Student: An arginine on one strand of the target stands out at this site, with another arginine nearby and a helix alongside. The target is an EthD domain-containing protein from Alphaproteobacteria: MFKAIILLKRRDDLPEAQFRDWWLSGHAPLVRQLPGLRKAVFNLLHEAPYDGVSELWFDSQADFEAAYATEAGKAVAADTLAHVSARIRMLAEEHVIVGA

The starting design is a helical minibinder of 84 residues: QKLSKEERRRLRDEQQEFFQKIQRKLIKSKNVEEFKKAYKEFEKELKEFKAIIKSASFKLDVEDYKALAEVKLRKLKKKEAKKR

Backbone model:
Amino acid sequence: MFKAIILLKRRDDLPEAQFRDWWLSGHAPLVRQLPGLRKAVFNLLHEAPYDGVSELWFDSQADFEAAYATEAGKAVAADTLAHVSARIRMLAEEHVIVGA
Amino acid sequence: QKLSKEERRRLRDEQQEFFQKIQRKLIKSKNVEEFKKAYKEFEKELKEFKAIIKSASFKLDVEDYKALAEVKLRKLKKKEAKKR
């Protein structure tokens, strides 16, 4: 399973409450439309240099790349980049130590 | 192209800084003229990065920031049409 980890820092002109409302209510519905997405978790951060971390699971890196090439994927990317001052996307190889 | 681990890290940081800079300029553009100047600068610098960075991460970022630019330009054109 392939995982993308995305760190988000809100724009200075976007209050914290508005970032949370956008991310969880406005943005998450767009993410649900990504083809091939198996799981997505949005983490609100507290007392951290970033405001949020999203985790997205796909079957492969190729599936992740294909998803972002679609109209749905372009909409997700554009919406994210319009609301943040930083987006750091890391491609991860997940190793479950304790699971179920 | 075979690069050292340190060179790859340095290029990744430069890639991040480049896209953050263009994101800021595109978002702050007040009209279509300012947008076109910012986008032309983006295209010029992008050519330089394309010559040295071939990663999937870079290619994906290019498409993501182009998608942002399309949305911003559409909004600016609507704004200017209402003023006329």

Tutor: That arginine is the target's R87, and the other is R89. Binder helices 1 and 3 face the site. Every structure and binding effect here is computed, not measured. Each design is compared with the working design, the best so far.

Student: Binder Q23 hydrogen-bonds to the backbone of target L81 and V84, L60 rests on target F64 and R89, and D61 forms salt bridges with both arginines. Do Q23S, L60F and D61E improve binding?

Tutor: No, a large regression is predicted. S23 loses hold, F60 lies against target F64 and E65, and E61 only grazes the arginines. Lost polar contacts probably hurt, though no edit is isolated.

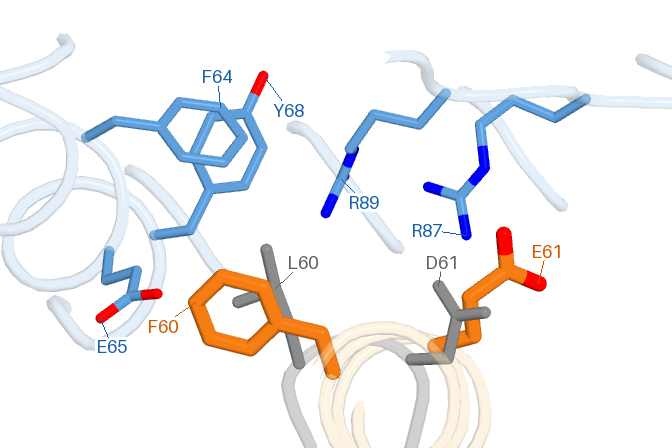
L60F and D61E near target F64, R87 and R89, with old side chains gray, new ones orange and target residues blue. Each close-up shows one of several predicted models, with close polar atoms joined by dashes; a bond that most other predictions lack is treated as absent in the text.

Student: Binder Q20 brushes target S85 and A86, while A67 meets target K74. Should Q20T and A67Y go into affinity maturation?

Tutor: No, they seem to undermine predicted binding severely. No reliable bound arrangement emerges. Tyrosine may be too bulky for alanine's place, but that is a guess.

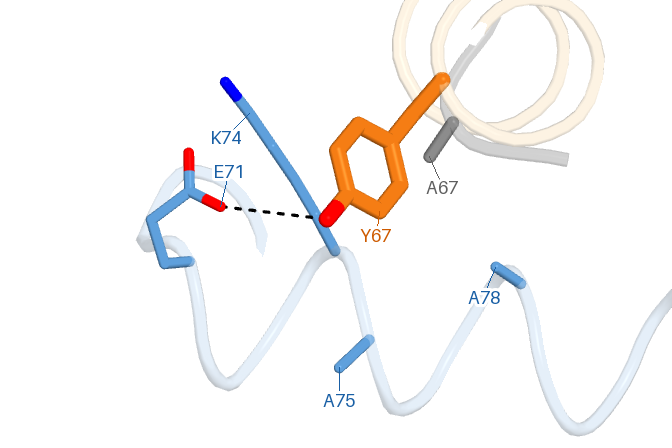
A67Y with target E71, K74, A75 and A78.

Student: Binder A56 grazes target Q61 and E65, and L68 sits on target L81 and A82. How does affinity change with A56G and L68G?

Tutor: Predicted affinity falls. G56 has no lasting contact, G68 hardly reaches the target, and binder Q16 loses its hydrogen bond to R87's backbone. Glycine removes hydrophobic surface and may also loosen helix 3.

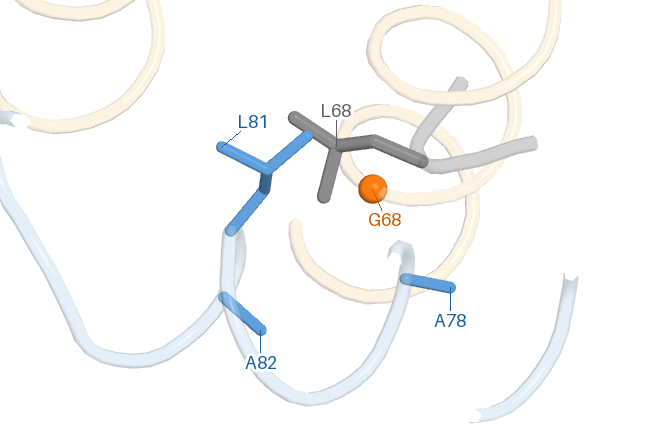
L68G with target A78, L81 and A82.

Student: Binder Q23 has its backbone bonds, while Q20 and A56 touch lightly. Do Q20N, Q23V and A56V raise, lower or preserve binding?

Tutor: They lower predicted binding sharply. N20 gains a bond to target S85's backbone, but V23 cannot make glutamine's bonds, V56 remains peripheral, and Q16 releases R87. The losses apparently outweigh the gain.

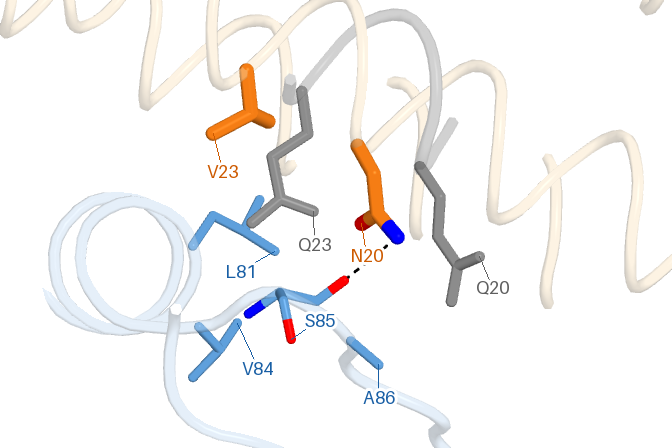
Q23V and Q20N with target L81, V84, S85 and A86.

Student: Binder L60 lies against target F64 and R89. True or false: L60I would boost affinity.

Tutor: False; modelled affinity goes down. I60 keeps target F64 but trades R89 for E65. Isoleucine branches closer to the backbone, so shape probably matters here as well as hydrophobicity.

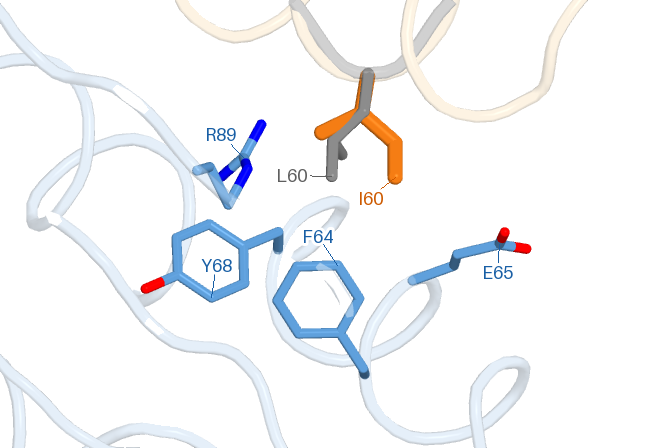
L60I with target F64, E65, Y68 and R89.

Student: Binder R12 has no stable partner, and L68 covers target L81 and A82. What happens with R12K and L68F?

Tutor: Predicted affinity rises, making this the working design. K12 is also unengaged, while F68 extends to target A78. The ring plausibly covers this hydrophobic patch more fully, though the edits come together.

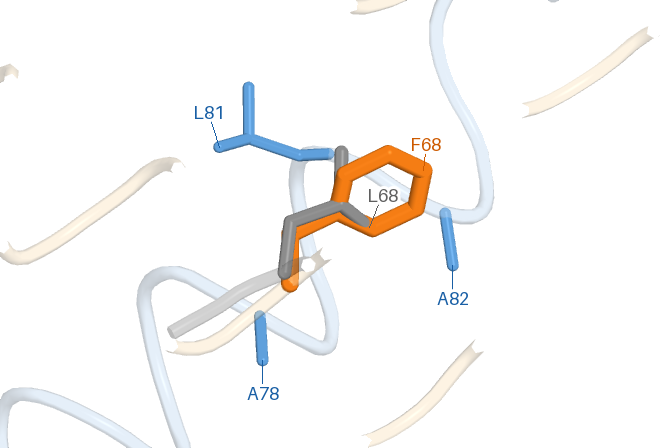
L68F with target A78, L81 and A82.

Student: Binder Q16 bonds to the backbone of target R87 and leans on I88. Is Q16D an improvement?

Tutor: Yes, a predicted improvement, and it is carried forward. D16 keeps I88 but loses the bond. Binder K12 now bonds to target R89's backbone, and Q20 settles on A86. The shorter side chain may let helix 1 seat better, and its charge may suit the nearby arginines.

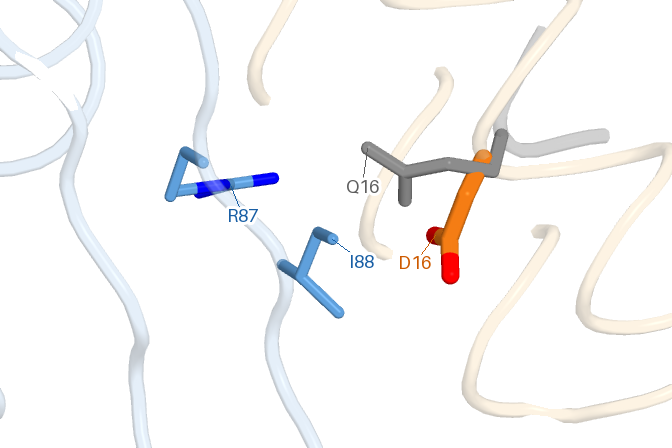
Q16D with target R87 and I88.

Student: Binder K12 bonds to target R89, Q23 to L81 and V84, and L60 touches target F64, Y68 and R89. Should K12Q, Q23E and L60F advance?

Tutor: No, predicted binding suffers badly, with no trustworthy placement of the binder. Contacts cannot explain this, although glutamate cannot donate hydrogen bonds to backbone carbonyls as glutamine can.

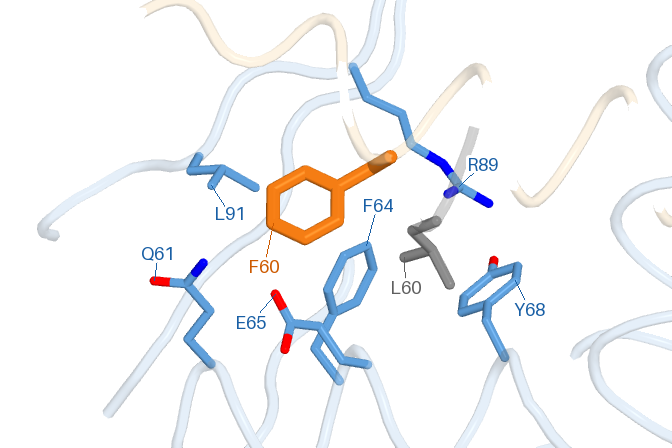
L60F with target F64, E65, Y68 and R89.

Student: Binder E33, on helix 2, makes no lasting target contact. Describe the effect of E33K.

Tutor: Predicted affinity holds about steady, and the working design stays. K33 is likewise unengaged, presumably too distant for the charge reversal to matter.

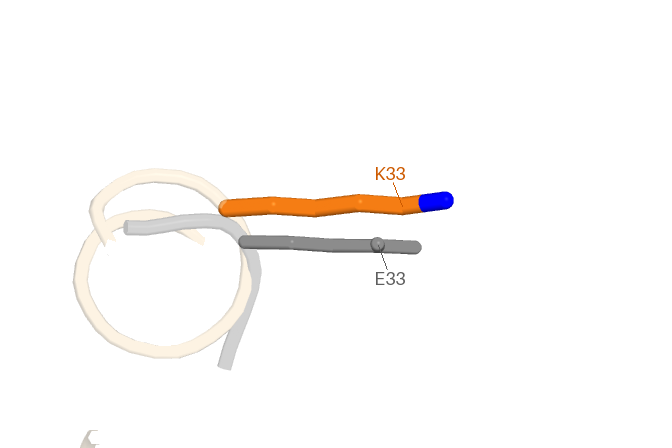
E33K, with no target residue close enough to draw.

Student: Binder L46 is off the interface, and F68 covers target A78, L81 and A82. Do L46K and F68Y raise, lower or preserve binding?

Tutor: They lower it in the prediction. K46 stays unengaged and binder Y68 keeps the same partners, so contacts give no explanation. The hydroxyl might suit a nonpolar patch poorly, or lysine might disturb the binder's fold.

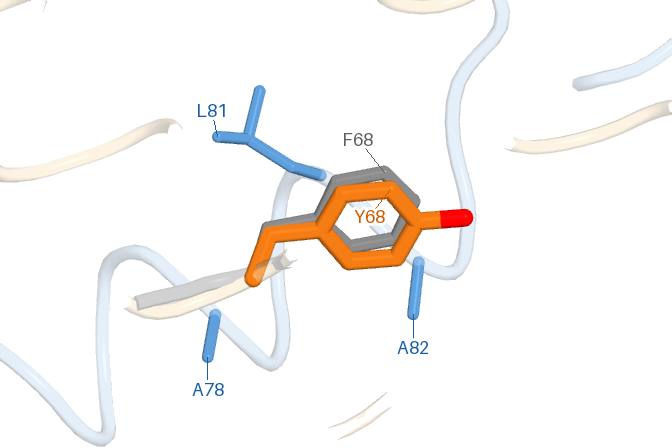
F68Y with target A78, L81 and A82.

Student: Binder Q23 still bonds to target L81 and V84, while K75 has no steady partner. True or false: Q23V with K75E would boost affinity.

Tutor: False; computed affinity drops steeply. V23 only skims those residues, and E75 finds no partner. Leaving that backbone without its hydrogen bonds is the likely cost.

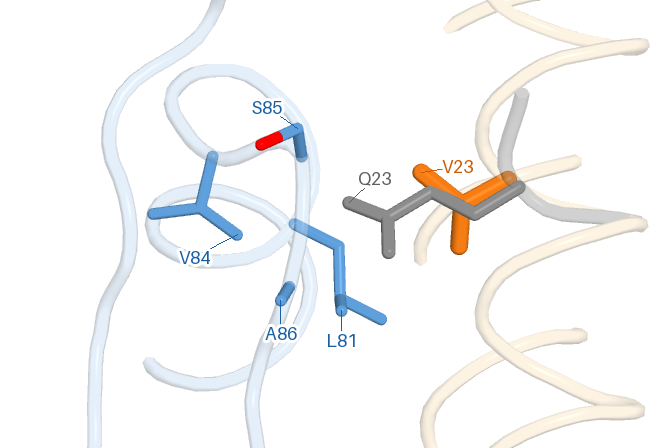
Q23V with target L81, V84, S85 and A86.

Student: Binder K12 bonds to target R89, L60 holds target F64, Y68 and R89, and D61 pairs with both arginines. What happens with K12R, L60I and D61V?

Tutor: Predicted affinity falls a long way. R12 keeps the bond, but I60 rests only on target E65, uncharged V61 forms no salt bridges, and D16 leaves target I88. Both packing and charge pairing probably suffer.

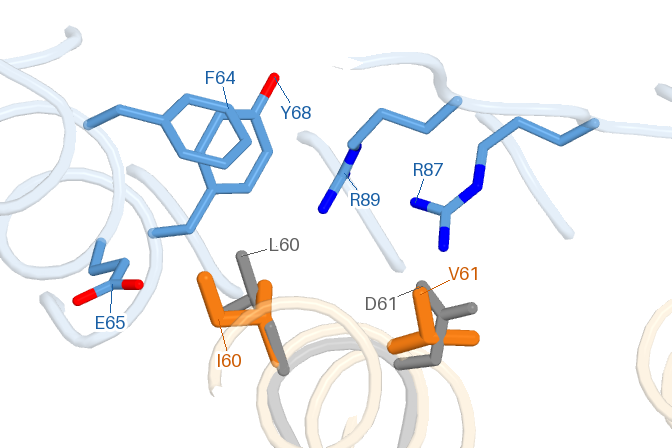
L60I and D61V with target F64, E65, R87 and R89.

Student: Binder Q20 rests on target A86. D61 and D64 each pair with both arginines, and D64 also packs against target A77 and R87. Do Q20Y, D61E and D64E improve binding?

Tutor: No, a large predicted regression. Y20 just brushes target S85, and E61 loses R89. E64 keeps its salt bridges, but binder L60 slips off target F64 and R89. The longer acids may displace helix 3, though tyrosine could contribute.

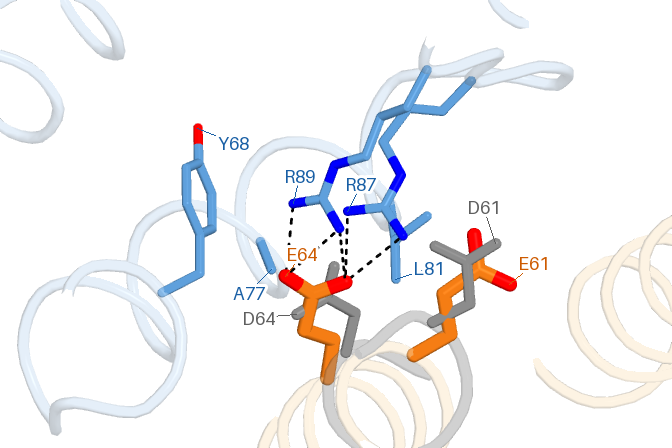
D64E and D61E with target A77, R87 and R89.

Student: Binder D16 touches target I88, A56 grazes target Q61 and E65, and L60 holds target F64, Y68 and R89. Should D16E, A56V and L60F advance?

Tutor: No, they seem to weaken predicted binding greatly. E16 keeps I88 and V56 remains marginal, but F60 rests only on target E65, and D61 loses R89. The ring may fit leucine's space poorly.

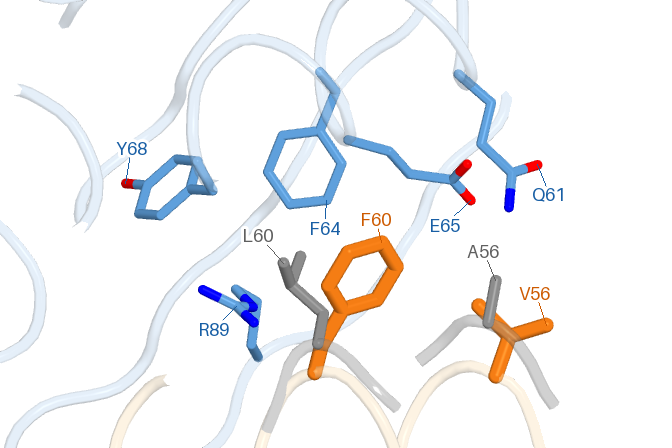
L60F and A56V with target Q61, F64, E65 and R89.

Student: Binder Q23 bonds to target L81 and V84, I27 touches target R11, and K59 is unengaged. Describe the effect of Q23V, I27N and K59R.

Tutor: Predicted affinity rises, and this becomes the working design. N27, a helical turn along, takes over the backbone bonds to L81 and V84 while touching R11 and A82. V23 packs against L81 and S85, binder R24 reaches S85, and R59 stays free. That handover probably explains why valine is now tolerated, although no edit is isolated.

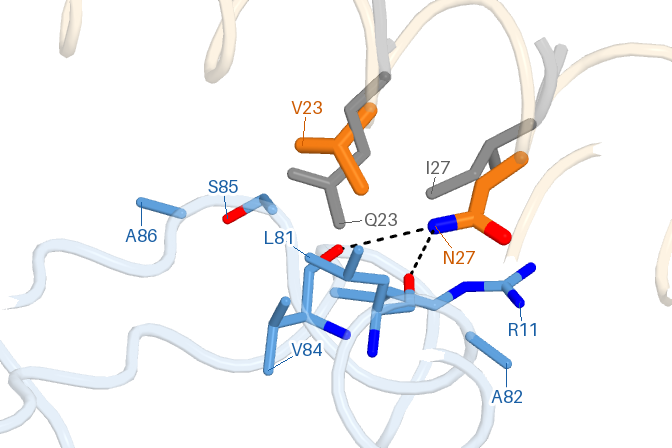
Q23V and I27N with target R11, L81, A82, V84 and S85.

Student: Binder D64 touches target A77 and R87 and pairs with both arginines. Does D64E alone raise, lower or preserve binding?

Tutor: It lowers predicted binding. The salt bridges survive, but packing on R87 goes, binder N27 leaves target A82, and binder V71 leaves target A78. The extra methylene probably nudges the surfaces apart.

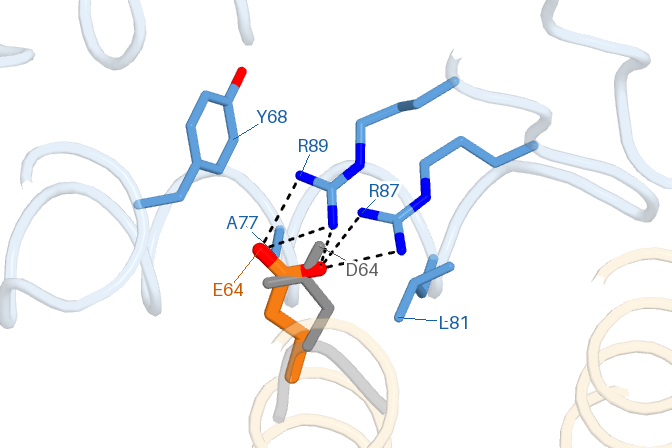
D64E with target A77, L81, R87 and R89.

Student: Binder E6 has no steady target partner. True or false: E6A would boost affinity.

Tutor: False; predicted affinity stays about level, so the edit is not kept. A6 makes no contact either, probably being too far from the site.

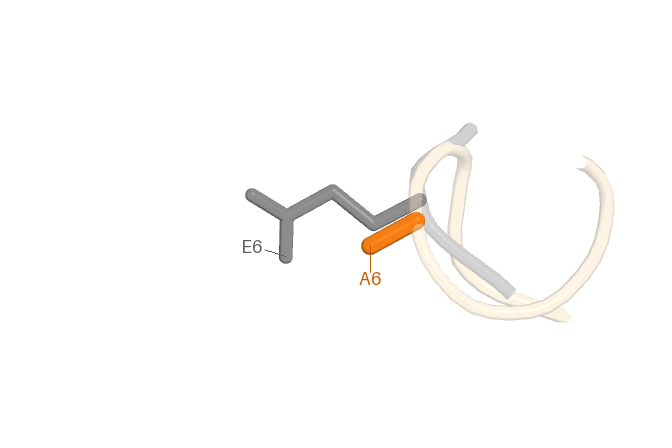
E6A, with no target residue near enough to draw.

Student: Which design is best overall?

Tutor: The one carrying R12K, Q16D, Q23V, I27N, K59R and L68F. It has a confidently modelled interface and far better predicted binding than the start: QKLSKEERRRLKDEQDEFFQKIVRKLNKSKNVEEFKKAYKEFEKELKEFKAIIKSASFRLDVEDYKAFAEVKLRKLKKKEAKKR

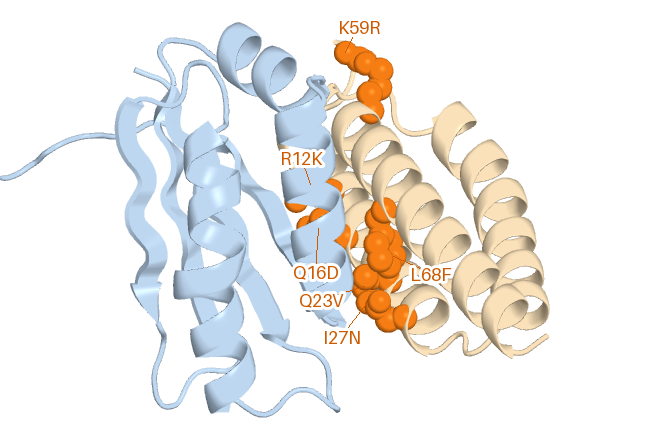
The final complex, with the target pale blue, the binder pale orange and side chains differing from the start as orange spheres.

Student: What does this target want from a binder?

Tutor: The predictions favor short acids, D61 and D64, against target R87 and R89. They favor leucine at binder position 60 against target F64, and phenylalanine at 68 over target A78, L81 and A82, flanked by binder Y65, A67 and V71. On helix 1, they favor an amide bonding to the backbone of target L81 and V84, best supplied here by N27 alongside V23, plus D16 against target I88 and K12 reaching R89's backbone.

They disfavor glutamate at binder position 64, isoleucine at 60, and giving up those backbone bonds without a replacement. Combinations that replace D61, put phenylalanine at 60, tyrosine at 67, or glycine or tyrosine at 68 also fare worse, though individual blame is uncertain.